Side-chain changes in a nanobody modelled against ribosome-binding factor A

A phenylalanine on a helix of ribosome-binding factor A from Chloroflexota stands out in the site examined here, offering a hydrophobic ring beside polar and charged neighbours. All structures and effects on binding came from computation, and none was measured.

Target sequence: MVTRRQKRVSELIRQEIGDLLERKVADPRLHLVTVTEVEISPDLRHARVYVSLIGSQEERQRALESLRHATGFFRHELASRLTLRYVPDLTFYLDDSLERGERIGRLLEEIQRARAQPPESGSQGGNE

Starting nanobody: QVQLQESGGGLVQPGGSLRLSCSASGSTSNIDIMGWYRQALGKQRELVANIDSGGLTFYIDSVKGRFTISRDNAKNMVYLQMNSLKPEDTAVYFCNAGRYDDDDSGRYEVYWGQGTQVTVSS

Co-folded model of the target and the binder:
């Protein structure tokens, strides 16, 4: 059961991380990163931060790695903006809704490959 | 407890420079990240730059290339060198520091200074 406090804290985290990503200086490719959902544990100690990334699959993976390297800075930022007794650990993930759509897309691509569809537009979702 | 004291603010013309300093005192042994934040009149406080104990830095886009954060771990000092100042940099600048709790490494506490005014007047 998600409490009112969990909902409030997860929305604050989503807003604050989203705001920070708009202002980041280290990698302009991260300007295309959007926080889509935050799930916080009942004890408010752990947060899963789901992100949507615009770019190739290679670019998406590199941006995810950059986010993971910057976890300490994001946690510090949350502690700086929020009046929480505990600042949650953060873990970044690519949005699963895109992964589900990708799985369906792969099934369709397998059918299309049997029809000899050209793969010129086959680059999708990599980070670079 | 950690106490932070900023200095170096003031009035400067566009294109000018200022250097902010912040000293940390008290229970400083577990300080990890130190940072500079700013709050312009009528706006929310925003990050400017952070630096960790190993010297890794993080800047917002609007100050990159103009501002440099640096740190002296032995003295528990953090500095912000501000060059090519613009009127939009006018704000109260706050230092902060985050430390891990000795009793619970998952607990992270942030301490703030009182702020120092930077005014860039055209």
């Amino acid at each position: 059961m998600v409490t009112r406090r969990q909902k409030r804290v997860s929305e604050l985290i989503r807003q604050e991380i989203g705001d920070l990503l708009e202002r980041k200086v280290a990698d302009p490719r991260l300007h295309l990163v959007t926080v889509t959902e935050v799930e916080i544990s009942p004890d408010l100690r752990h947060a899963r931060v789901y992100v949507s990334l615009i770019g190739s699959q290679e670019e998406r993976q590199r941006a995810l790695e950059s986010l993971r390297h910057a976890t300490g800075f994001f946690r510090h930022e949350l502690a700086s903006r929020l009046t929480l007794r505990y600042v949650p650990d953060l873990t970044f993930y690519l949005d699963d809704s895109l992964e589900r759509g990708e799985r369906i897309g792969r099934l369709l691509e397998e059918i299309q490959r049997a029809r000899a569809q050209p793969p010129e537009s086959g680059s999708q979702g990599g980070n670079e | 407890q950690v106490q932070l004291q900023e200095s170096g603010g003031g009035l400067v013309q566009p294109g000018g420079s200022l250097r902010l300093s912040c000293s940390a005192s008290g229970s400083t042994s577990n300080i990890d990240i130190m940072g500079w934040y700013r709050q312009a009149l009528g706006k929310q406080r925003e990050l400017v730059a952070n630096i960790d104990s190993g010297g890794l830095t993080f800047y917002i886009d609007s100050v990159k290339g103009r501002f440099t954060i640096s740190r002296d771990n032995a003295k528990n000092m953090v500095y912000l060198q501000m060059n090519s100042l613009k009127p939009e940099d006018t704000a109260v600048y706050f230092c902060n520091a985050g430390r891990y709790d000795d009793d619970d490494s998952g607990r992270y506490e942030v301490y703030w200074g009182q702020g120092t005014q930077v005014t860039v007047s055209s």

Residues are numbered sequentially along each chain, without an antibody numbering scheme. At the start, that ring, target Phe73, was surrounded by binder Ile33 of CDR1 and Asn50, Asp52, Leu56 and Phe58 of CDR2. Framework Tyr37 hydrogen-bonded to target Glu77 and Ser80, while CDR3 covered target Arg75, His76, Ala79 and Ser80 and reached loop residues Arg45 and Tyr86. Every change was made in the nanobody, and each variant was built from and compared with the reference, the best design so far.

With N96T/G106L in CDR3, predicted binding was much weaker. Binder Asn96 had hydrogen-bonded to target His76 and Ser80, and the Gly106 backbone to target Arg75. The variant had no reliable pose. The shorter threonine may have been unable to reach both partners, although the added leucine could also have contributed.

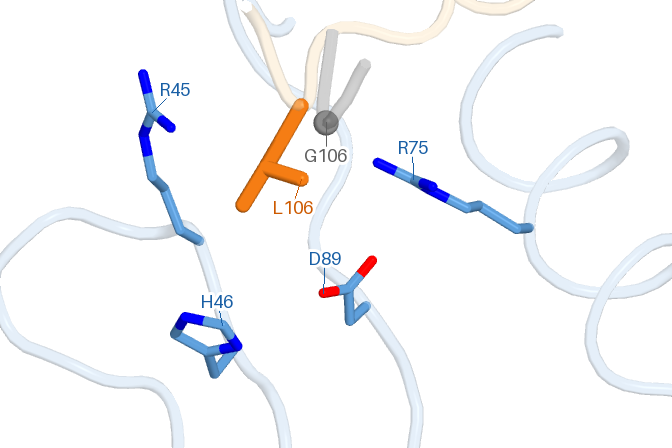
G106L overlaid on the reference pose near target Arg45, His46, Arg75 and Asp89, with the old residue gray, the new one orange and the target blue. Each close-up shows one of several predicted models, with close polar atoms joined by dashes; some don't hold up in repeat predictions, and the text doesn't count them.

N96F/G98T, also in CDR3, scored far below the reference. No binding mode could be assigned with confidence. Phenylalanine cannot make the side-chain hydrogen bonds of Asn96, and threonine added bulk where Gly98 had only grazed target His76, so either could have disturbed this polar patch.

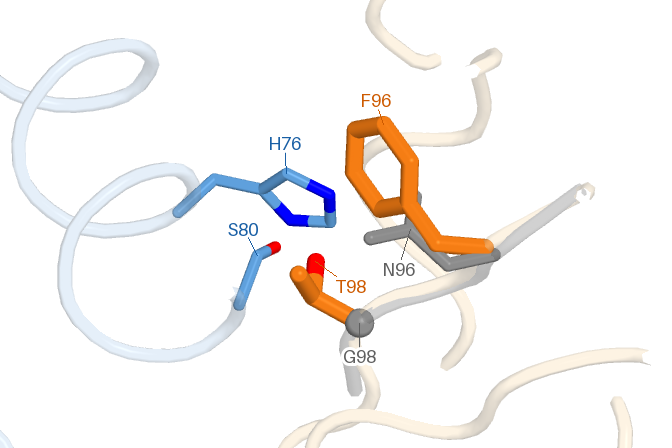
N96F/G98T overlaid on the reference pose beside target His76 and Ser80.

For D52N/L56S in CDR2, the predicted effect was positive, and this variant became the reference. Both positions still touched target Phe73, but the pose shifted. Binder Phe58 gained contact with target Val25, Ile60 met target Lys24, and Tyr59 formed a backbone hydrogen bond with target Ala26. Removing a charge beside the ring or trimming the leucine may have allowed this broader fit.

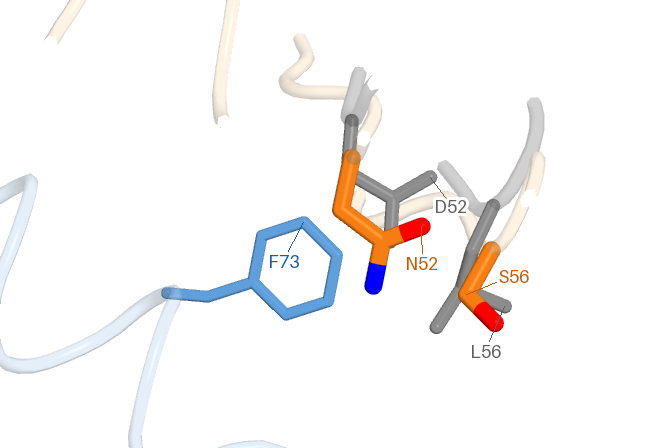
D52N/L56S next to target Phe73.

F58L/Y59P in CDR2 was predicted to stabilize the complex greatly and was carried forward. Leu58 kept the phenylalanine's contacts with target Val25, Phe73 and Phe74, losing Ala70. Pro59 retained the backbone bond to target Ala26 and also packed against it, while binder Ser56 left Phe73 and Lys64 left Ala26. Leucine may have fitted this hydrophobic patch better and proline may have stiffened the backbone, but their effects were not separated.

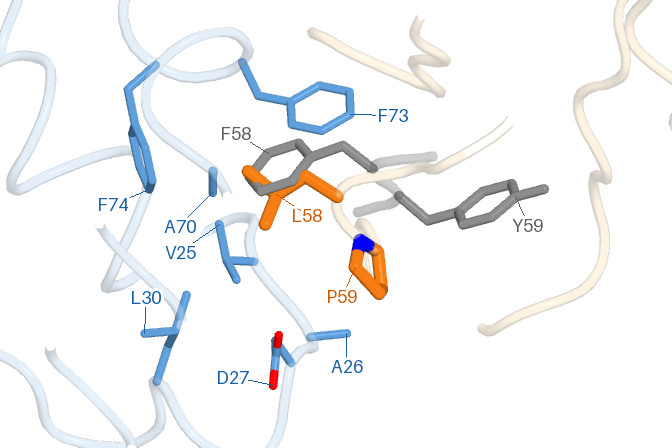
F58L/Y59P among target Val25, Ala26, Asp27, Leu30, Ala70, Phe73 and Phe74.

The modelled interaction got weaker with I33V/L58M, in CDR1 and CDR2. The smaller Val33 held target Phe73 and His76 but lost Gly72, and Met58 no longer reached target Phe74. Binder Ser56 and Lys64 regained their earlier contacts, which apparently did not make up for the thinner packing.

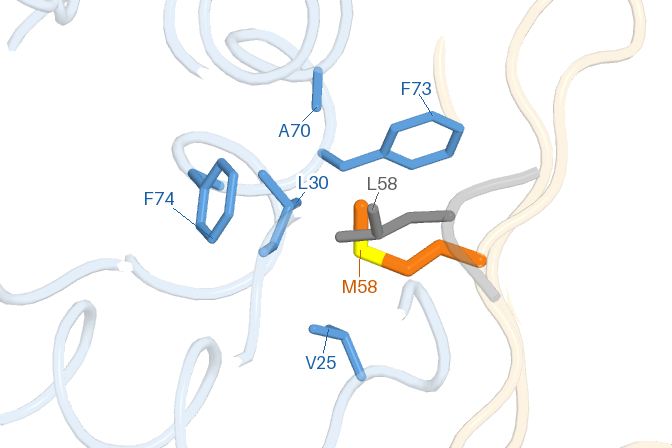
L58M with target Val25, Leu30, Ala70, Phe73 and Phe74.

I33S/P59G, in the same two loops, had a strongly negative predicted effect. The variant could not be placed confidently. Serine removed the hydrophobic bulk that had covered target Gly72, Phe73 and His76, and glycine removed the ring resting on target Ala26, probably loosening the backbone too.

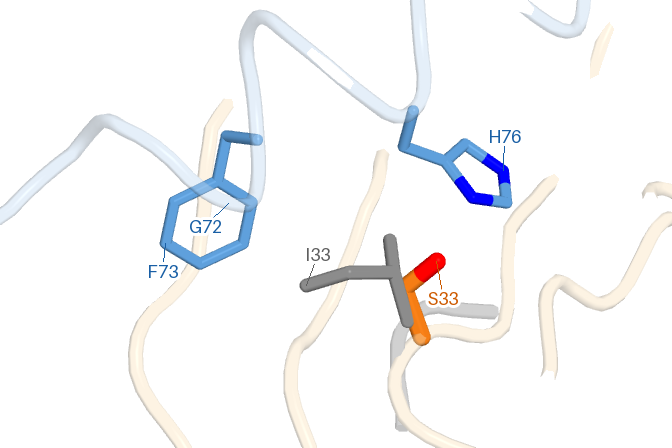
I33S overlaid on the reference pose near target Gly72, Phe73 and His76.

T57F/R107I, in CDR2 and CDR3, was predicted to destabilize the complex severely. Position 57 stayed marginal, brushing target Pro42 instead of Phe73, and Ile107 only skimmed target Arg85 and Tyr86, whereas arginine had packed against the tyrosine. The pose moved, breaking the salt bridge from binder Asp104 to target Arg45, the Gly106 bond to target Arg75 and the Tyr37 packing on target Glu77. These losses plausibly explained the drop.

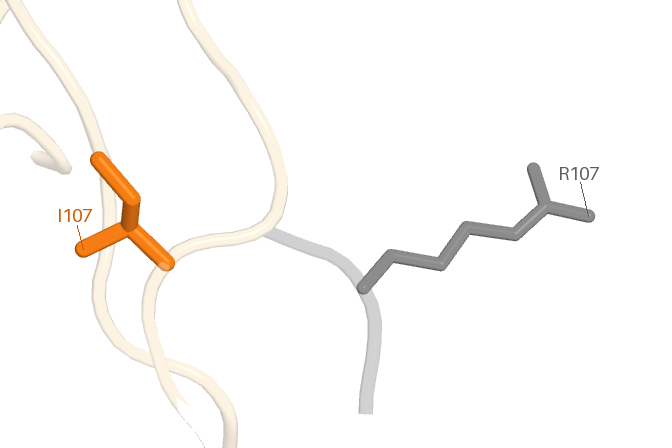
R107I, with the previous binder overlaid on the new pose and no target residue near enough to draw.

Predicted binding was much weaker for N96Y/D104N in CDR3. No dependable pose emerged. Tyrosine put a large ring where asparagine had bridged target His76 and Ser80, and Asn104 lacked the charge that had paired with target Arg45. All three replacements of Asn96 had now lost the pose, suggesting a need for its small amide, though each came with a second change.

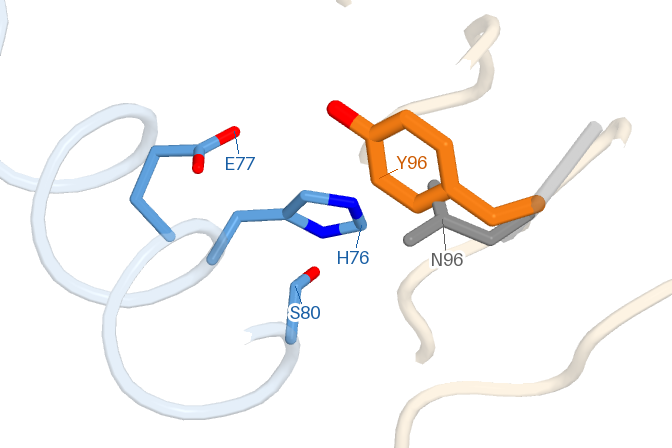
N96Y overlaid on the reference pose by target His76, Glu77 and Ser80.

N50Y/L58M in CDR2 scored below the reference. Tyr50 kept the contact with target Phe73, extended to His76 and hydrogen-bonded to Glu77, and binder Val110 also reached His76. Met58 retained all the leucine's partners. However, framework Tyr37 and Leu47 stopped packing on Glu77, so the new ring may have displaced useful contacts. The methionine, common to two weaker variants, could also have been responsible.

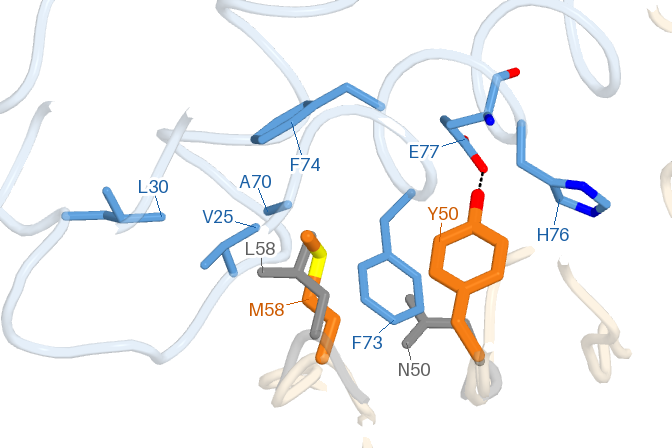
N50Y/L58M with target Val25, Leu30, Ala70, Phe73, Phe74, His76 and Glu77.

With N52F/Y108H, in CDR2 and CDR3, the modelled interaction got far weaker. Its geometry was uncertain. Phenylalanine may have crowded target Phe73, and the shorter histidine may not have replaced Tyr108, which had hydrogen-bonded to target His76 and lain against both His76 and Ala79.

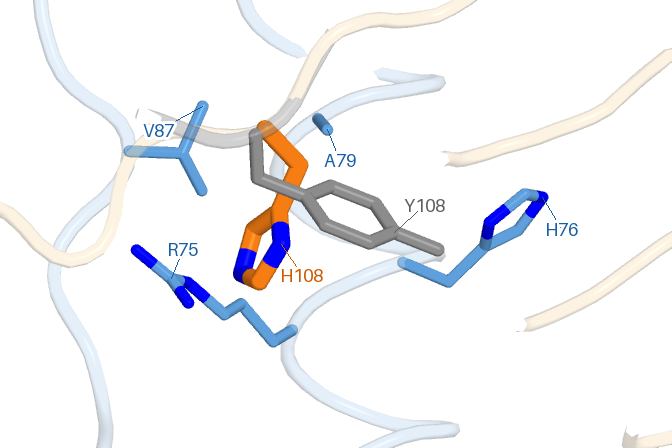
Y108H overlaid on the reference pose near target Arg75, His76, Ala79 and Val87.

The predicted effect of N52F/R107F, again in CDR2 and CDR3, was strongly negative. Both rings kept the old partners and added one, target Gly72 for Phe52 and target Arg85 for Phe107. Packing around target Phe73 was rearranged, with binder Ile33 losing it and Leu47 and Ile60 gaining it, while Leu58 traded target Phe74 for Ala70. Bulk at position 52 may have upset a good fit.

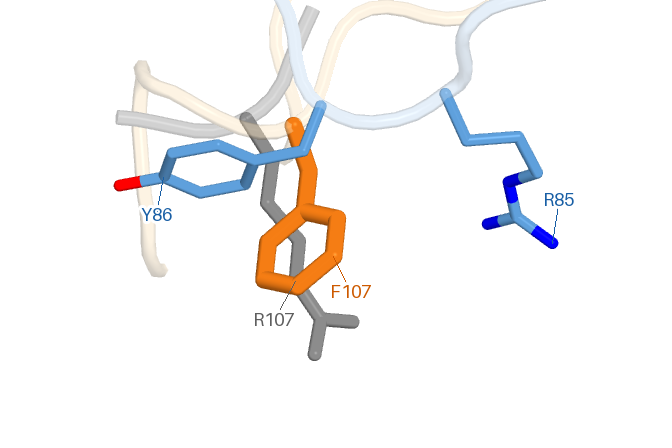
R107F beside target Arg85 and Tyr86.

L58P/G106L, in CDR2 and CDR3, was predicted to destabilize the complex. Pro58 touched only target Phe73, giving up Val25 and Phe74, which was the likelier cost. Leu106 preserved the backbone bond to target Arg75 and added contacts with target Arg45 and His46. Since a leucine could be accommodated here, the earlier loss of pose with N96T/G106L pointed more toward position 96.

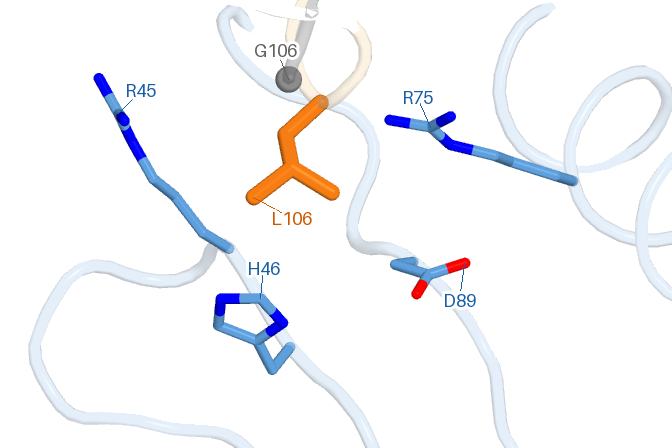
G106L among target Arg45, His46, Arg75 and Asp89.

Predicted binding was weaker with T57I/Y108I in CDR2 and CDR3. Position 57 remained at the fringe of target Phe73. Ile108 kept target Ala79 and gained Arg75 and Val87, but lost both the packing and the hydrogen bond with His76. Binder Ser105 took over the backbone bond to Arg75, Gly106 bonded to Val87 instead, and Leu58 lost target Phe74. The rearranged loop apparently could not compensate for the tyrosine.

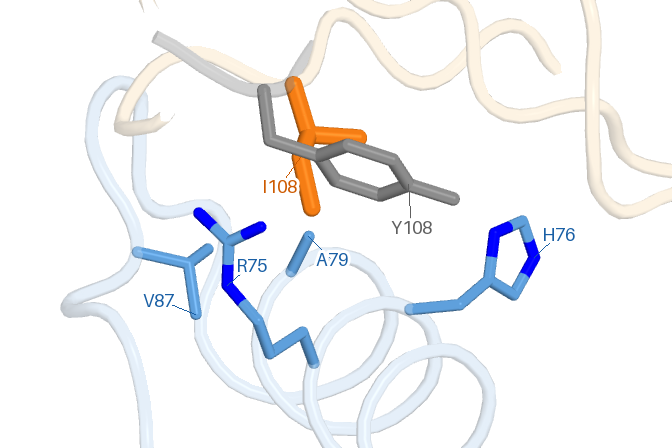
Y108I with target Arg75, His76, Ala79 and Val87.

L58I/R107L, in CDR2 and CDR3, scored below the reference. Ile58 kept target Val25 and Phe73 but exchanged Phe74 for Ala70, and binder Ile60 lost target Lys24. Leu107 still lay against target Tyr86, and binder Ser105 gained a backbone bond to Arg75. The earlier branch point of isoleucine may have suited the patch less well, although the loss of arginine could also have mattered.

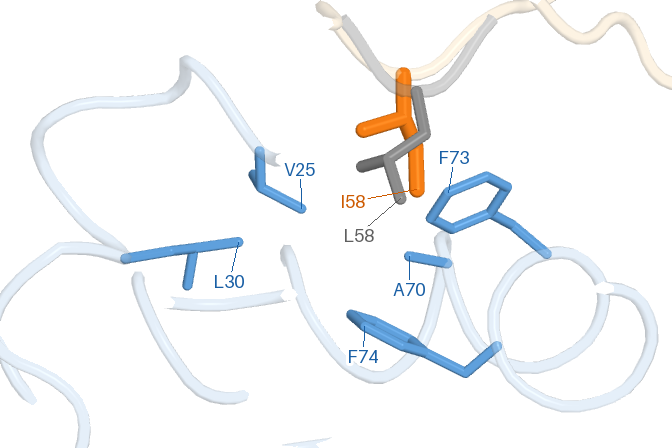
L58I with target Val25, Leu30, Ala70, Phe73 and Phe74.

For L58E/Y108W, in CDR2 and CDR3, the modelled interaction became much weaker. The prediction did not settle on a credible pose. Glutamate brought a charge to the position facing target Val25, Phe73 and Phe74, where burial would be costly, and tryptophan replaced the tyrosine beside target His76 with a larger ring lacking a hydroxyl.

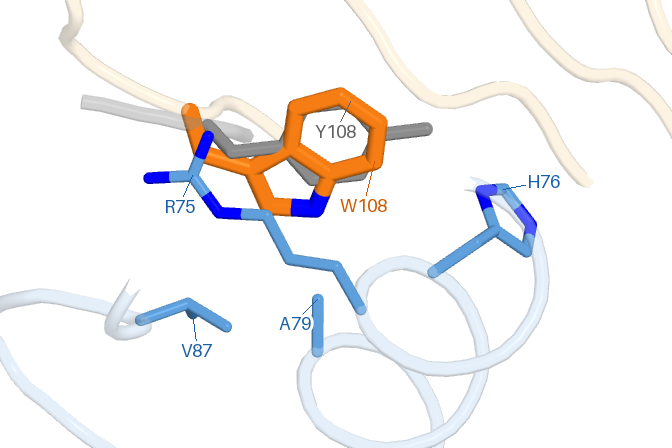
Y108W overlaid on the reference pose near target Arg75, His76, Ala79 and Val87.

N52Y/T57A in CDR2 had a large negative predicted effect. Tyr52 packed against target Gly72 and Phe73 and hydrogen-bonded to the Phe73 backbone, while Ala57 lost the threonine's faint contact. These contacts did not explain the drop, but it matched both variants with phenylalanine at position 52.

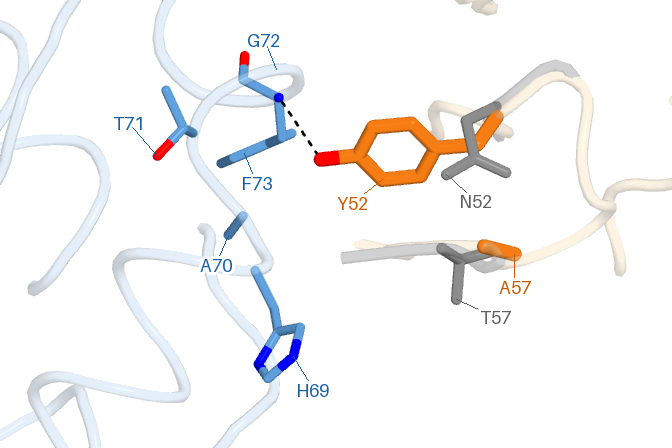
N52Y/T57A near target His69, Ala70, Thr71, Gly72 and Phe73.

The best design overall carried D52N/L56S/F58L/Y59P. It scored far above the starting nanobody, and its interface was predicted with confidence.

Final nanobody: QVQLQESGGGLVQPGGSLRLSCSASGSTSNIDIMGWYRQALGKQRELVANINSGGSTLPIDSVKGRFTISRDNAKNMVYLQMNSLKPEDTAVYFCNAGRYDDDDSGRYEVYWGQGTQVTVSS

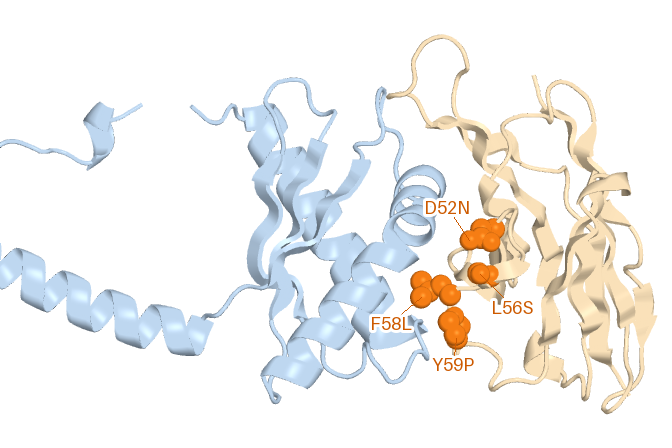
The final complex, with the target pale blue, the binder pale orange and side chains that differ from the start as orange spheres.

With the caveat that changes were always tested in pairs, the predictions favored a compact surface around target Phe73, made of binder Ile33, small neutral amides at 50 and 52, and Leu58 reaching target Val25 and Phe74. Next to it, Pro59, Ile60 and Asp61 held target Lys24 and Ala26, and framework Glu46 formed a salt bridge with Lys24. The polar side called for hydrogen-bonding side chains, with binder Asn96 and Tyr108 on target His76, Asn96 and Tyr37 on Ser80, and Tyr37 on Glu77. At the edge, the favored design kept acidic Asp104 opposite target Arg45, a backbone bond from 106 to Arg75, and the long Arg107 against Tyr86.

The predictions disfavored aromatic rings at binder positions 50, 52 and 96, a smaller residue at 33, charge or proline at 58, and the replacements tried for Thr57, Arg107 and Tyr108. Several variants gained contacts yet had weaker predicted binding, so preserving the fit around target Phe73 and His76 appeared to matter more than enlarging the interface.